Client: Which surface of the target does this nanobody cover?

Consultant: A mostly helical patch on bacterial ClpS, the adapter protein of the ATP-dependent Clp protease, where methionines and valines lie among polar side chains. Every structure and binding outcome discussed here is computed, not measured.

Client: The target sequence is: MSTEVLEKRSTSTVRKPAPRYRVLLHNDDFNTMEYVVQTLMKAVAGMTQPQAVNIMMEAHTNGVALVITCALEPAEFYCETLKNHGLSSTIEPDE

The starting nanobody is: DVQLVESGGGLVQPGGSLRLSCAASESIFDNTLMAWYRQGPGEQRELVAVIIDEESPSYADSVKGRFTISRDNAKNMVYLLMSNLRPEDTAVYYCNRNPRGPWGQGTQVTVSS

Backbone model:
Amino acid sequence: MSTEVLEKRSTSTVRKPAPRYRVLLHNDDFNTMEYVVQTLMKAVAGMTQPQAVNIMMEAHTNGVALVITCALEPAEFYCETLKNHGLSSTIEPDE
Amino acid sequence: DVQLVESGGGLVQPGGSLRLSCAASESIFDNTLMAWYRQGPGEQRELVAVIIDEESPSYADSVKGRFTISRDNAKNMVYLLMSNLRPEDTAVYYCNRNPRGPWGQGTQVTVSS
Repeated sequence: MSTEVLEKRSTSTVRKPAPRYRVLLHNDDFNTMEYVVQTLMKAVAGMTQPQAVNIMMEAHTNGVALVITCALEPAEFYCETLKNHGLSSTIEPDE
Repeated sequence: DVQLVESGGGLVQPGGSLRLSCAASESIFDNTLMAWYRQGPGEQRELVAVIIDEESPSYADSVKGRFTISRDNAKNMVYLLMSNLRPEDTAVYYCNRNPRGPWGQGTQVTVSS
């Protein structure tokens, strides 16, 4: 399942040219699964419990999961927020 | 401490089915995450399925579509229905709430051709 960033409206008439970044969650065997789910729901606006559970499961089973794809500045914010809550997160360019 | 006791394992042919049970020693409330793990010979323990409430299960890709996790909070039970079993599903299966433990003895599932 892909998760898309809520993109900000711009007054420009040009399509959004900004490069996109993937925010990733890495496997975490130290925090409880419930904590990971709750933290994802708090950190990412609009994220539902089923989405958070699936992301947590993917990270556990595949080592890494996509949390959200967005512009660089929000991606950095999400990544830092997750890390500040004790989770393991990185960002990478989308494609 | 909540003790979790797994049962229902056994020897089964490929393509067969088994239903595993996990009994908890104390009440488990709604919104408490329960999980099934498995550990094959010489392998690390891996997460197989999770359920928070009766409507939010999630599965590892290797078992998706073949395994179904469910819970009955009134009976303090969690179940794993395994169908279309393959030799690769051979493992000791554990239920747990906390990946750091404590772990029960598990229940052995052997899928033999």

Numbering runs sequentially along each chain, without an antibody scheme. Where do the two meet?

Consultant: In CDR1, binder L33 rests on target M33 and E34. In CDR2, binder V50, I52, D53 and S58 together reach target V37, Q49, N54 and M57. Binder framework residue L47 lies against target M57 and H60. Each variant is built on, and compared with, the best design so far, called the template.

Client: Take L to I at position 33, E to I at 55, S to N at 56 and R to N at 100. Binder L33 also makes a backbone hydrogen bond to target E34, while the other three have little or no contact. Is this bad news for binding?

Consultant: Yes, predicted binding is weaker, so the template stays. No reliable pose emerges, and the loss cannot be assigned to any one mutation.

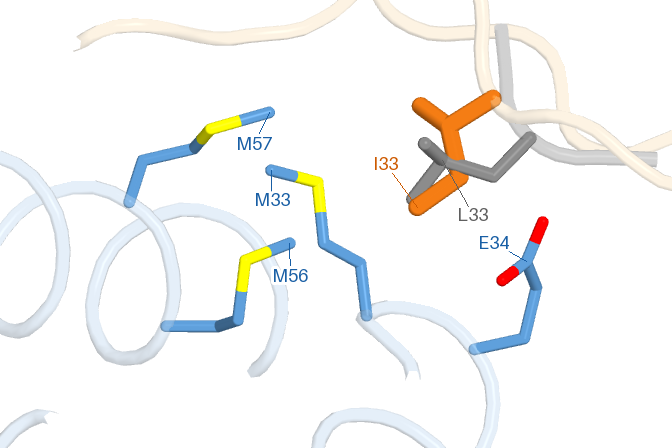
L to I at position 33 near target M33, E34, M56 and M57, with the old side chain gray, the new one orange and target residues blue. Only one of the repeated predictions is pictured each time, with dashes for its possible hydrogen bonds; the text goes by what most predictions agree on, which may be fewer bonds.

Client: Binder R100, in CDR3, only grazes target D29 and F30. With R to Y at position 100, does the binder become less sticky?

Consultant: No, it is predicted to be stickier, and this becomes the template. Y100 lies against target D29, perhaps because a flat ring settles there more readily than a flexible arginine.

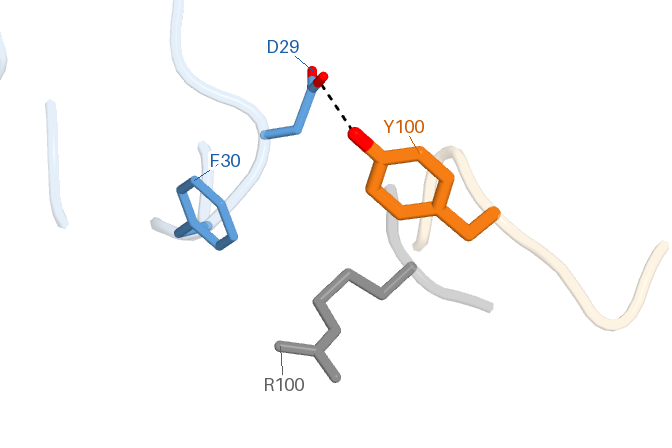
R to Y at position 100, with target D29 and F30.

Client: Consider N to K at position 31, L to R at 33, V to K at 50 and Y to M at 59. Binder L33 and V50 cover target M33, E34 and M57; binder N31 and Y59 make glancing contacts. Before I order this, does it hurt binding?

Consultant: Yes, predicted binding suffers badly, with no dependable pose. Putting positive charges against the methionines is a plausible cause, though not an isolated one.

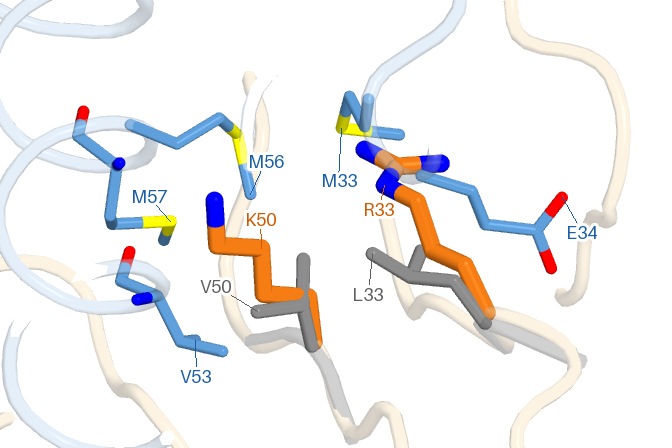
L to R at position 33 and V to K at 50, overlaid on the template's pose near target M33, E34 and M57.

Client: Next are L to V at position 33, S to N at 58 and Y to K at 59. Binder L33 touches target M33 and E34, binder S58 hydrogen-bonds to target N54, and binder Y59 brushes target M57. Would this variant lose grip?

Consultant: Yes, its modelled grip loosens greatly, and its placement is uncertain. Valine may be too short or asparagine too bulky, but the effects cannot be separated.

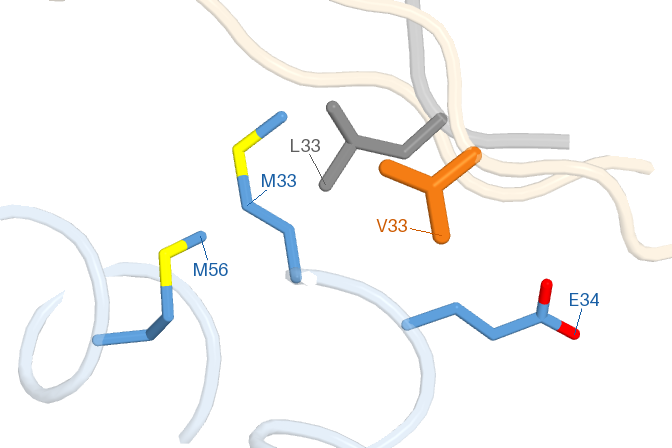
L to V at position 33, with target M33, E34 and M56.

Client: Binder N98 has no steady contact, so I claim N to D at position 98 leaves binding about equal. True or false?

Consultant: False; this variant is predicted to bind far worse and is set aside. It has no trustworthy pose, so contacts do not explain the loss.

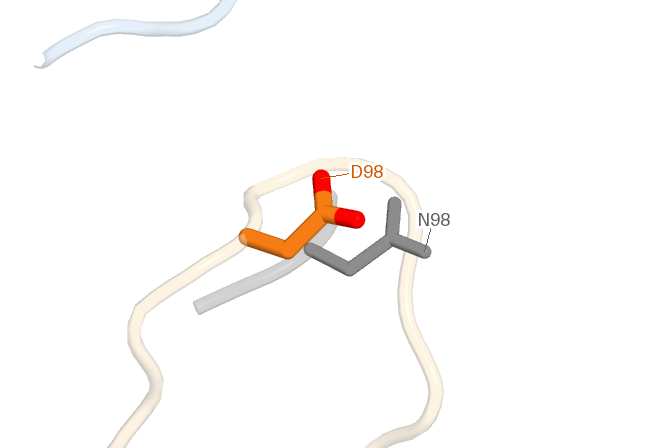
N to D at position 98, with no target residue close enough to draw.

Client: Binder D53 and S56 both hydrogen-bond to target Q49. Is D to Y at position 53 with S to R at 56 favourable?

Consultant: No, it is computed to be strongly unfavourable, without a clear pose. Two large side chains may fit poorly where small polar ones meet the glutamine.

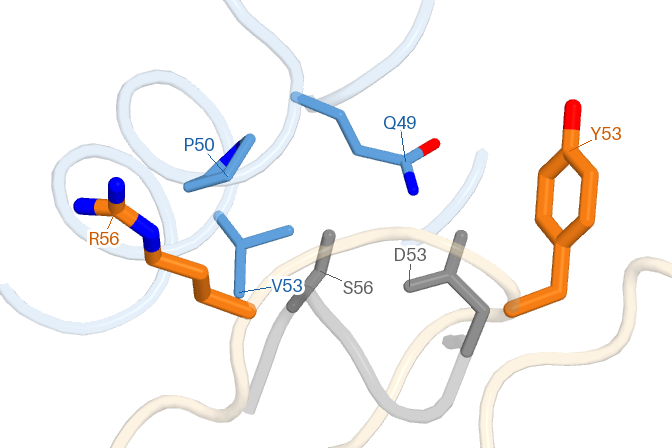
D to Y at position 53 and S to R at 56, overlaid on the template's pose near target Q49, P50 and V53.

Client: Binder V50 sits against target M57. Is V to I at position 50 bad news?

Consultant: Yes, very bad news in the prediction, which finds no convincing pose. Isoleucine adds just one carbon, suggesting little spare room here.

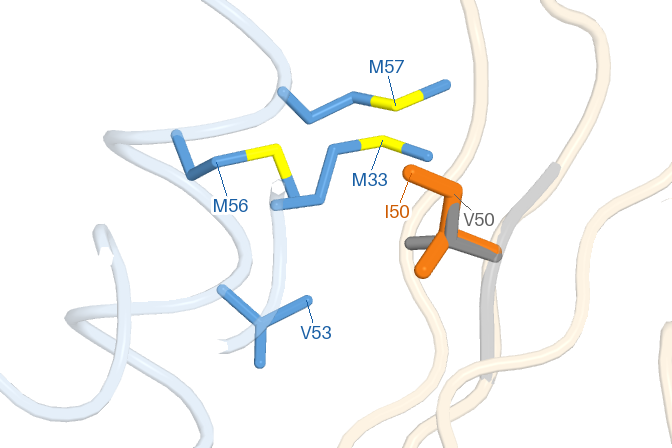
V to I at position 50, overlaid on the template's pose near target M33, V53, M56 and M57.

Client: Now take T to Y at position 32, E to D at 54, S to A at 58 and N to D at 98. Binder S58 meets target N54 and M57, binder T32 grazes target E34, and the others have no steady partner. Is the binder less sticky?

Consultant: No, it is predicted to be far stickier, and all four mutations enter the template. Binder A58 nestles against target V53, N54 and M57. Binder D98 touches target T32 and M33 and hydrogen-bonds to the backbone of M33 and E34, despite E34's like charge. Binder D61 gains a hydrogen bond to target N62, while binder L33 loses target E34.

Aspartate suits the exposed backbone NH groups at the start of a helix, which may help here. Yet that mutation alone is predicted to be harmful, so any benefit seems to depend on its companions.

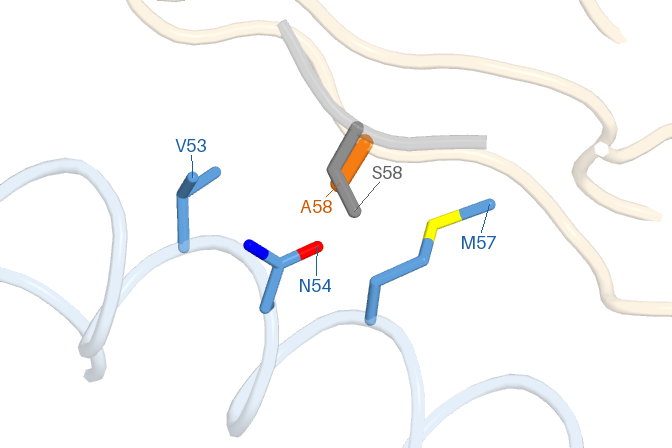
S to A at position 58, with target V53, N54 and M57.

Client: Binder F29 has no steady contact, and P57 skims target V53 and N54. Before I order F to S at position 29 with P to T at 57, does the pair hurt?

Consultant: No, it is expected to help, and both are kept. Binder T57 gains a backbone hydrogen bond to target N54, although binder I52 leaves target V37. Removing proline may free the backbone to make that bond.

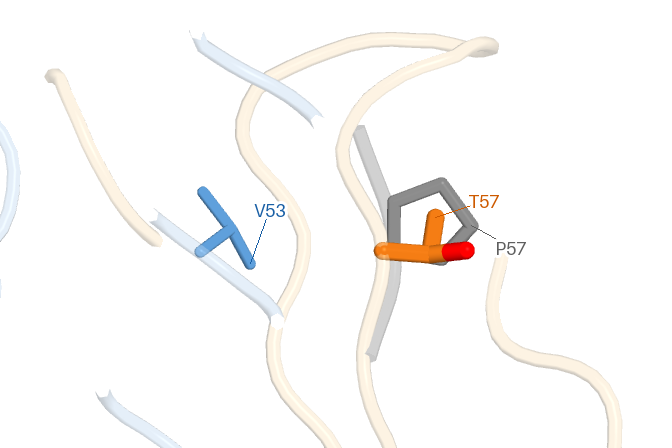
P to T at position 57, with target V53.

Client: Binder Y32 brushes target E34, binder V50 touches target M33 and M57, and binder D98 holds the helix start. Would Y to R at position 32, V to Q at 50 and D to T at 98 loosen the grip?

Consultant: Yes, the predicted grip is far looser, with no settled pose. The variant probably disturbs both the nonpolar packing and the backbone hydrogen bonds.

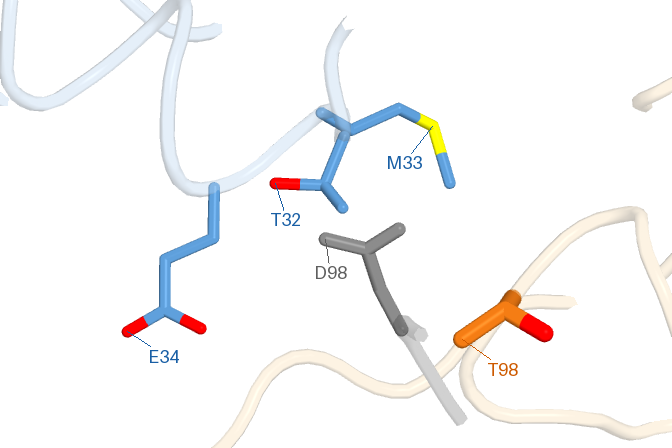
D to T at position 98, overlaid on the template's pose near target T32, M33 and E34.

Client: Binder L33 rests on target M33, while binder D53 and S56 hydrogen-bond to target Q49. A variant with L to I at position 33, D to Q at 53 and S to N at 56 matches the template: true or false?

Consultant: False; its computed binding is far worse. Binder I33 touches target M33 and E34, and binder N56 keeps the bond to target Q49, but Q53 disengages. Binder T57 and D98 lose their hydrogen bonds to target N54 and M33 respectively, suggesting a shift across the interface.

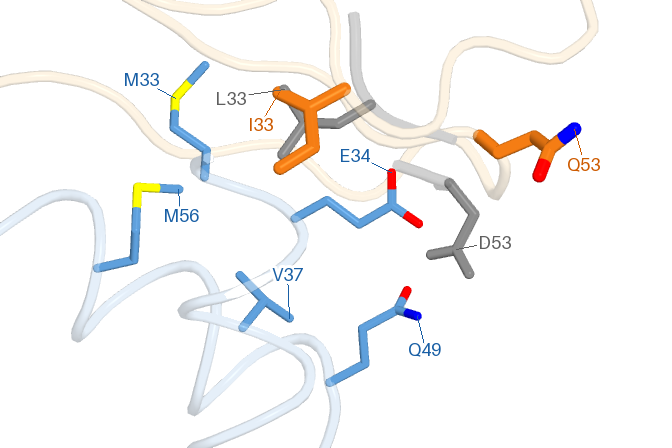
L to I at position 33 and D to Q at 53, with target M33, E34 and Q49.

Client: Binder I52 lies on target Q49 and V53, and binder D98 bonds to the backbone of target M33 and E34. Is I to H at position 52 with D to Y at 98 favourable?

Consultant: No, the prediction is strongly unfavourable and offers no reliable pose. The rings may crowd the interface, and tyrosine is unlikely to reproduce aspartate's bonds.

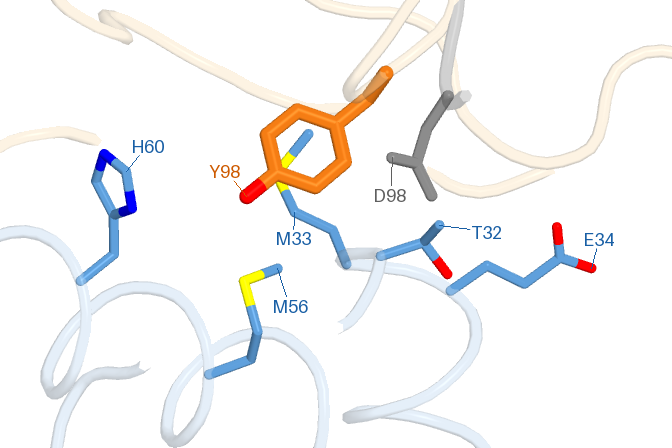
D to Y at position 98, overlaid on the template's pose near target T32, M33 and E34.

Client: Is D to L at position 98 alone bad news, given those same backbone bonds?

Consultant: Yes, predicted binding weakens. Binder L98 finds no steady contact, and binder V50 loses target M33. A leucine side chain cannot accept hydrogen bonds, which likely matters here.

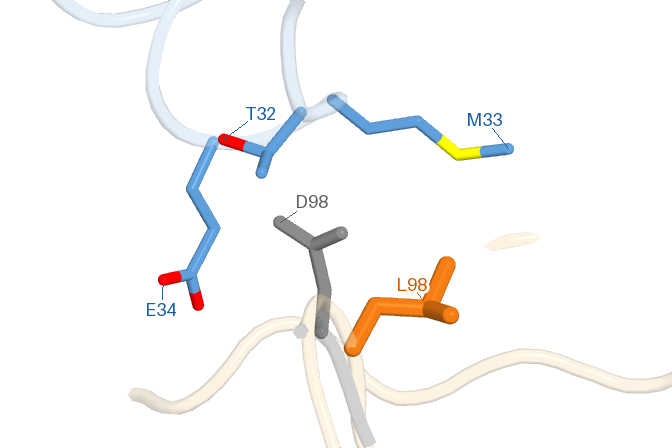
D to L at position 98, with target T32, M33 and E34.

Client: Binder A58 sits against target V53, N54 and M57, while binder E55 and Y59 graze target P50 and M57 respectively. With E to R at position 55, A to P at 58 and Y to A at 59, is the binder less sticky?

Consultant: Yes, much less sticky in the model, with no clear placement. Proline may distort this stretch of backbone, though the other mutations could contribute.

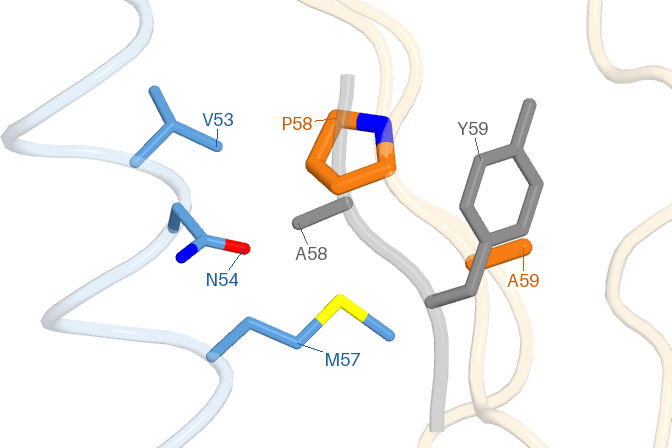
A to P at position 58 and Y to A at 59, with target V53, N54 and M57.

Client: Binder N31 has no steady partner, I52 touches target Q49 and V53, and binder D53 hydrogen-bonds to target Q49. Before I order N to I at position 31, I to V at 52 and D to S at 53, do they hurt?

Consultant: No, they are predicted to help, and all three join the template. Binder V52 keeps both contacts, while I31 and S53 have no steady ones. Binder Y32 now reaches target V37 and Q49, and binder D54 replaces D53 and S56 as that glutamine's hydrogen-bond partner. Smaller side chains may let the loops resettle.

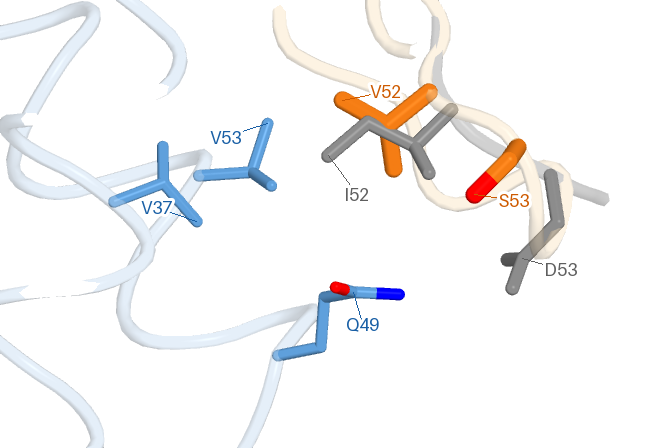
I to V at position 52 and D to S at 53, with target V37, Q49 and V53.

Client: In this template, binder T57 only skims target V53 and N54. Would T to L at position 57 cost any grip?

Consultant: No, the modelled grip is about the same, and the template keeps threonine. Leucine skims the same residues while contacts around target Q49 reshuffle, so this side chain seems to contribute little.

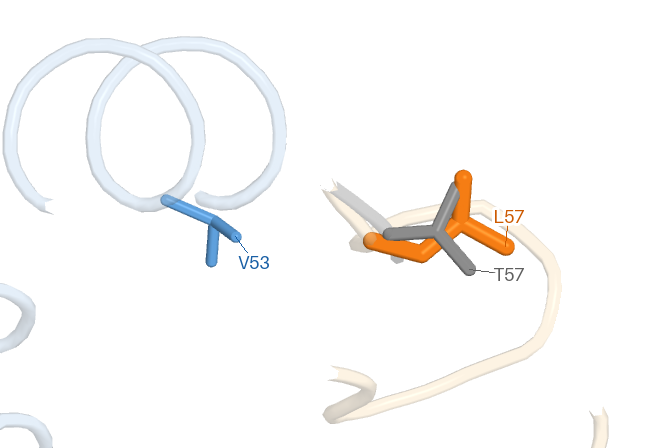
T to L at position 57, with target V53.

Client: Binder V50, D54 and P99 contact target M57, Q49 and T32 respectively. V to L at position 50, D to H at 54 and P to T at 99 leave binding about equal: true or false?

Consultant: False; predicted binding is far worse. Binder L50 reaches target M56 and M57, and binder T99 meets target M33, but binder H54 has no steady contact. Other packing on target Q49, P50 and V53 is lost. The larger leucine may push CDR2 away, though the missing hydrogen bond could also matter.

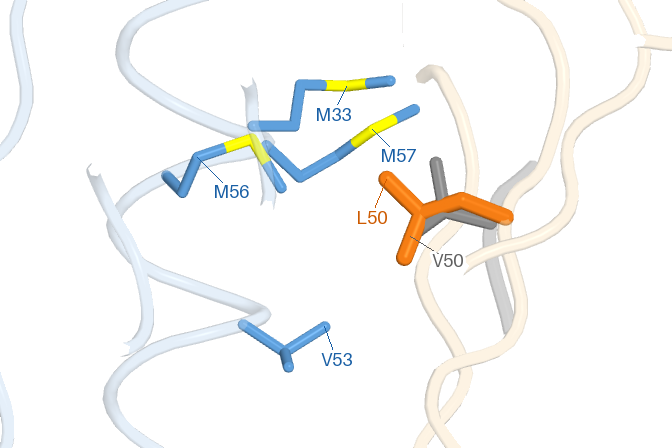
V to L at position 50, with target M33, V53, M56 and M57.

Client: Binder S56 leans on target P50. Is S to G at position 56 favourable?

Consultant: No, it is computed to be unfavourable. Glycine merely brushes target Q49, and binder Y32 and P99 lose their packing on target Q49 and T32. A more flexible loop may be responsible.

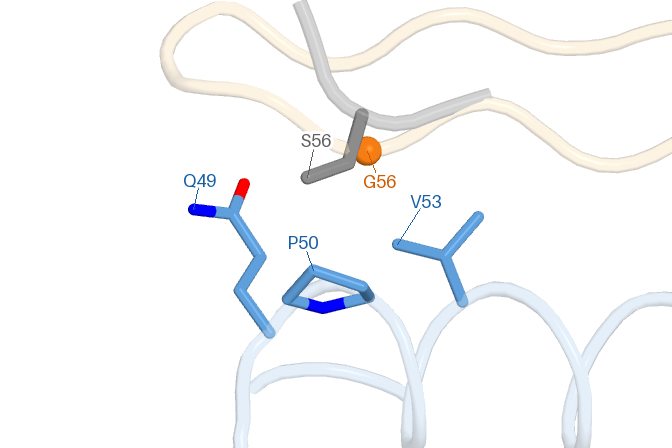
S to G at position 56, with target Q49, P50 and V53.

Client: Binder D98 still touches target T32 and bonds to the backbone of target M33 and E34. Is D to N at position 98 bad news?

Consultant: Yes, predicted binding falls sharply. Binder N98 has no steady contact, and a new salt bridge from binder R97 to target E34 does not compensate. Asparagine is nearly the same shape as aspartate, so the charged carboxylate is probably what holds the helix start.

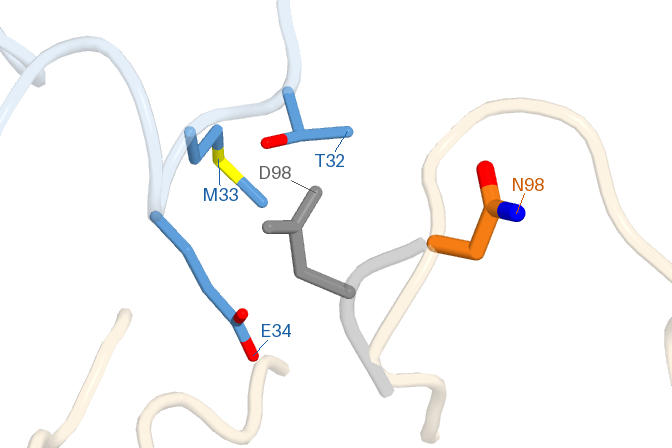
D to N at position 98, with target T32, M33 and E34.

Client: Which design is best overall?

Consultant: The current template, which carries S29, I31, Y32, V52, S53, D54, T57, A58, D98 and Y100. It is predicted to bind far better than the start, with a confidently modelled interface.

Its sequence is: DVQLVESGGGLVQPGGSLRLSCAASESISDIYLMAWYRQGPGEQRELVAVIVSDESTAYADSVKGRFTISRDNAKNMVYLLMSNLRPEDTAVYYCNRDPYGPWGQGTQVTVSS

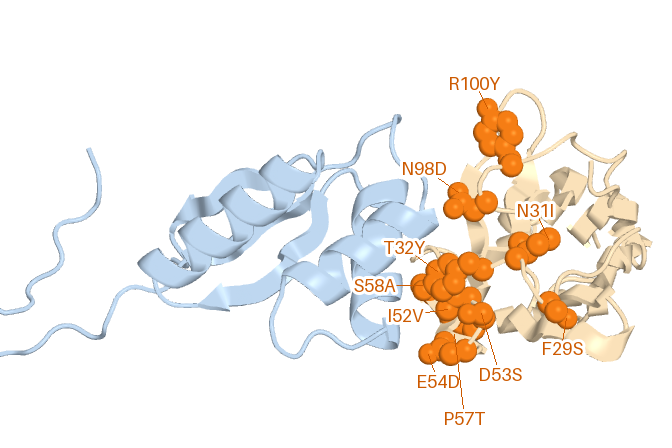
The whole final complex, with the target pale blue, the binder pale orange and side chains that differ from the start as orange spheres.

Client: What does this target want from a binder?

Consultant: The predictions favor a closely fitted nonpolar centre: binder L33 on target M33, binder L47 and V50 on target M57, and compact binder V52 and A58 on target V53. Around it, binder Y32 and D54 hydrogen-bond to target Q49, binder S56 rests on target P50, and binder framework residues D61 and K64 pair with target N62 and E58. Aspartate is favored at binder position 98, provided the surrounding design lets it reach the backbone of target M33 and E34.

The predictions argue against enlarging position 50, putting glycine at 56 or replacing an engaged D98. Combinations that put charges on the methionines, bulky residues beside target Q49 or proline at binder position 58 also fare poorly, whereas position 57 accepts either threonine or leucine.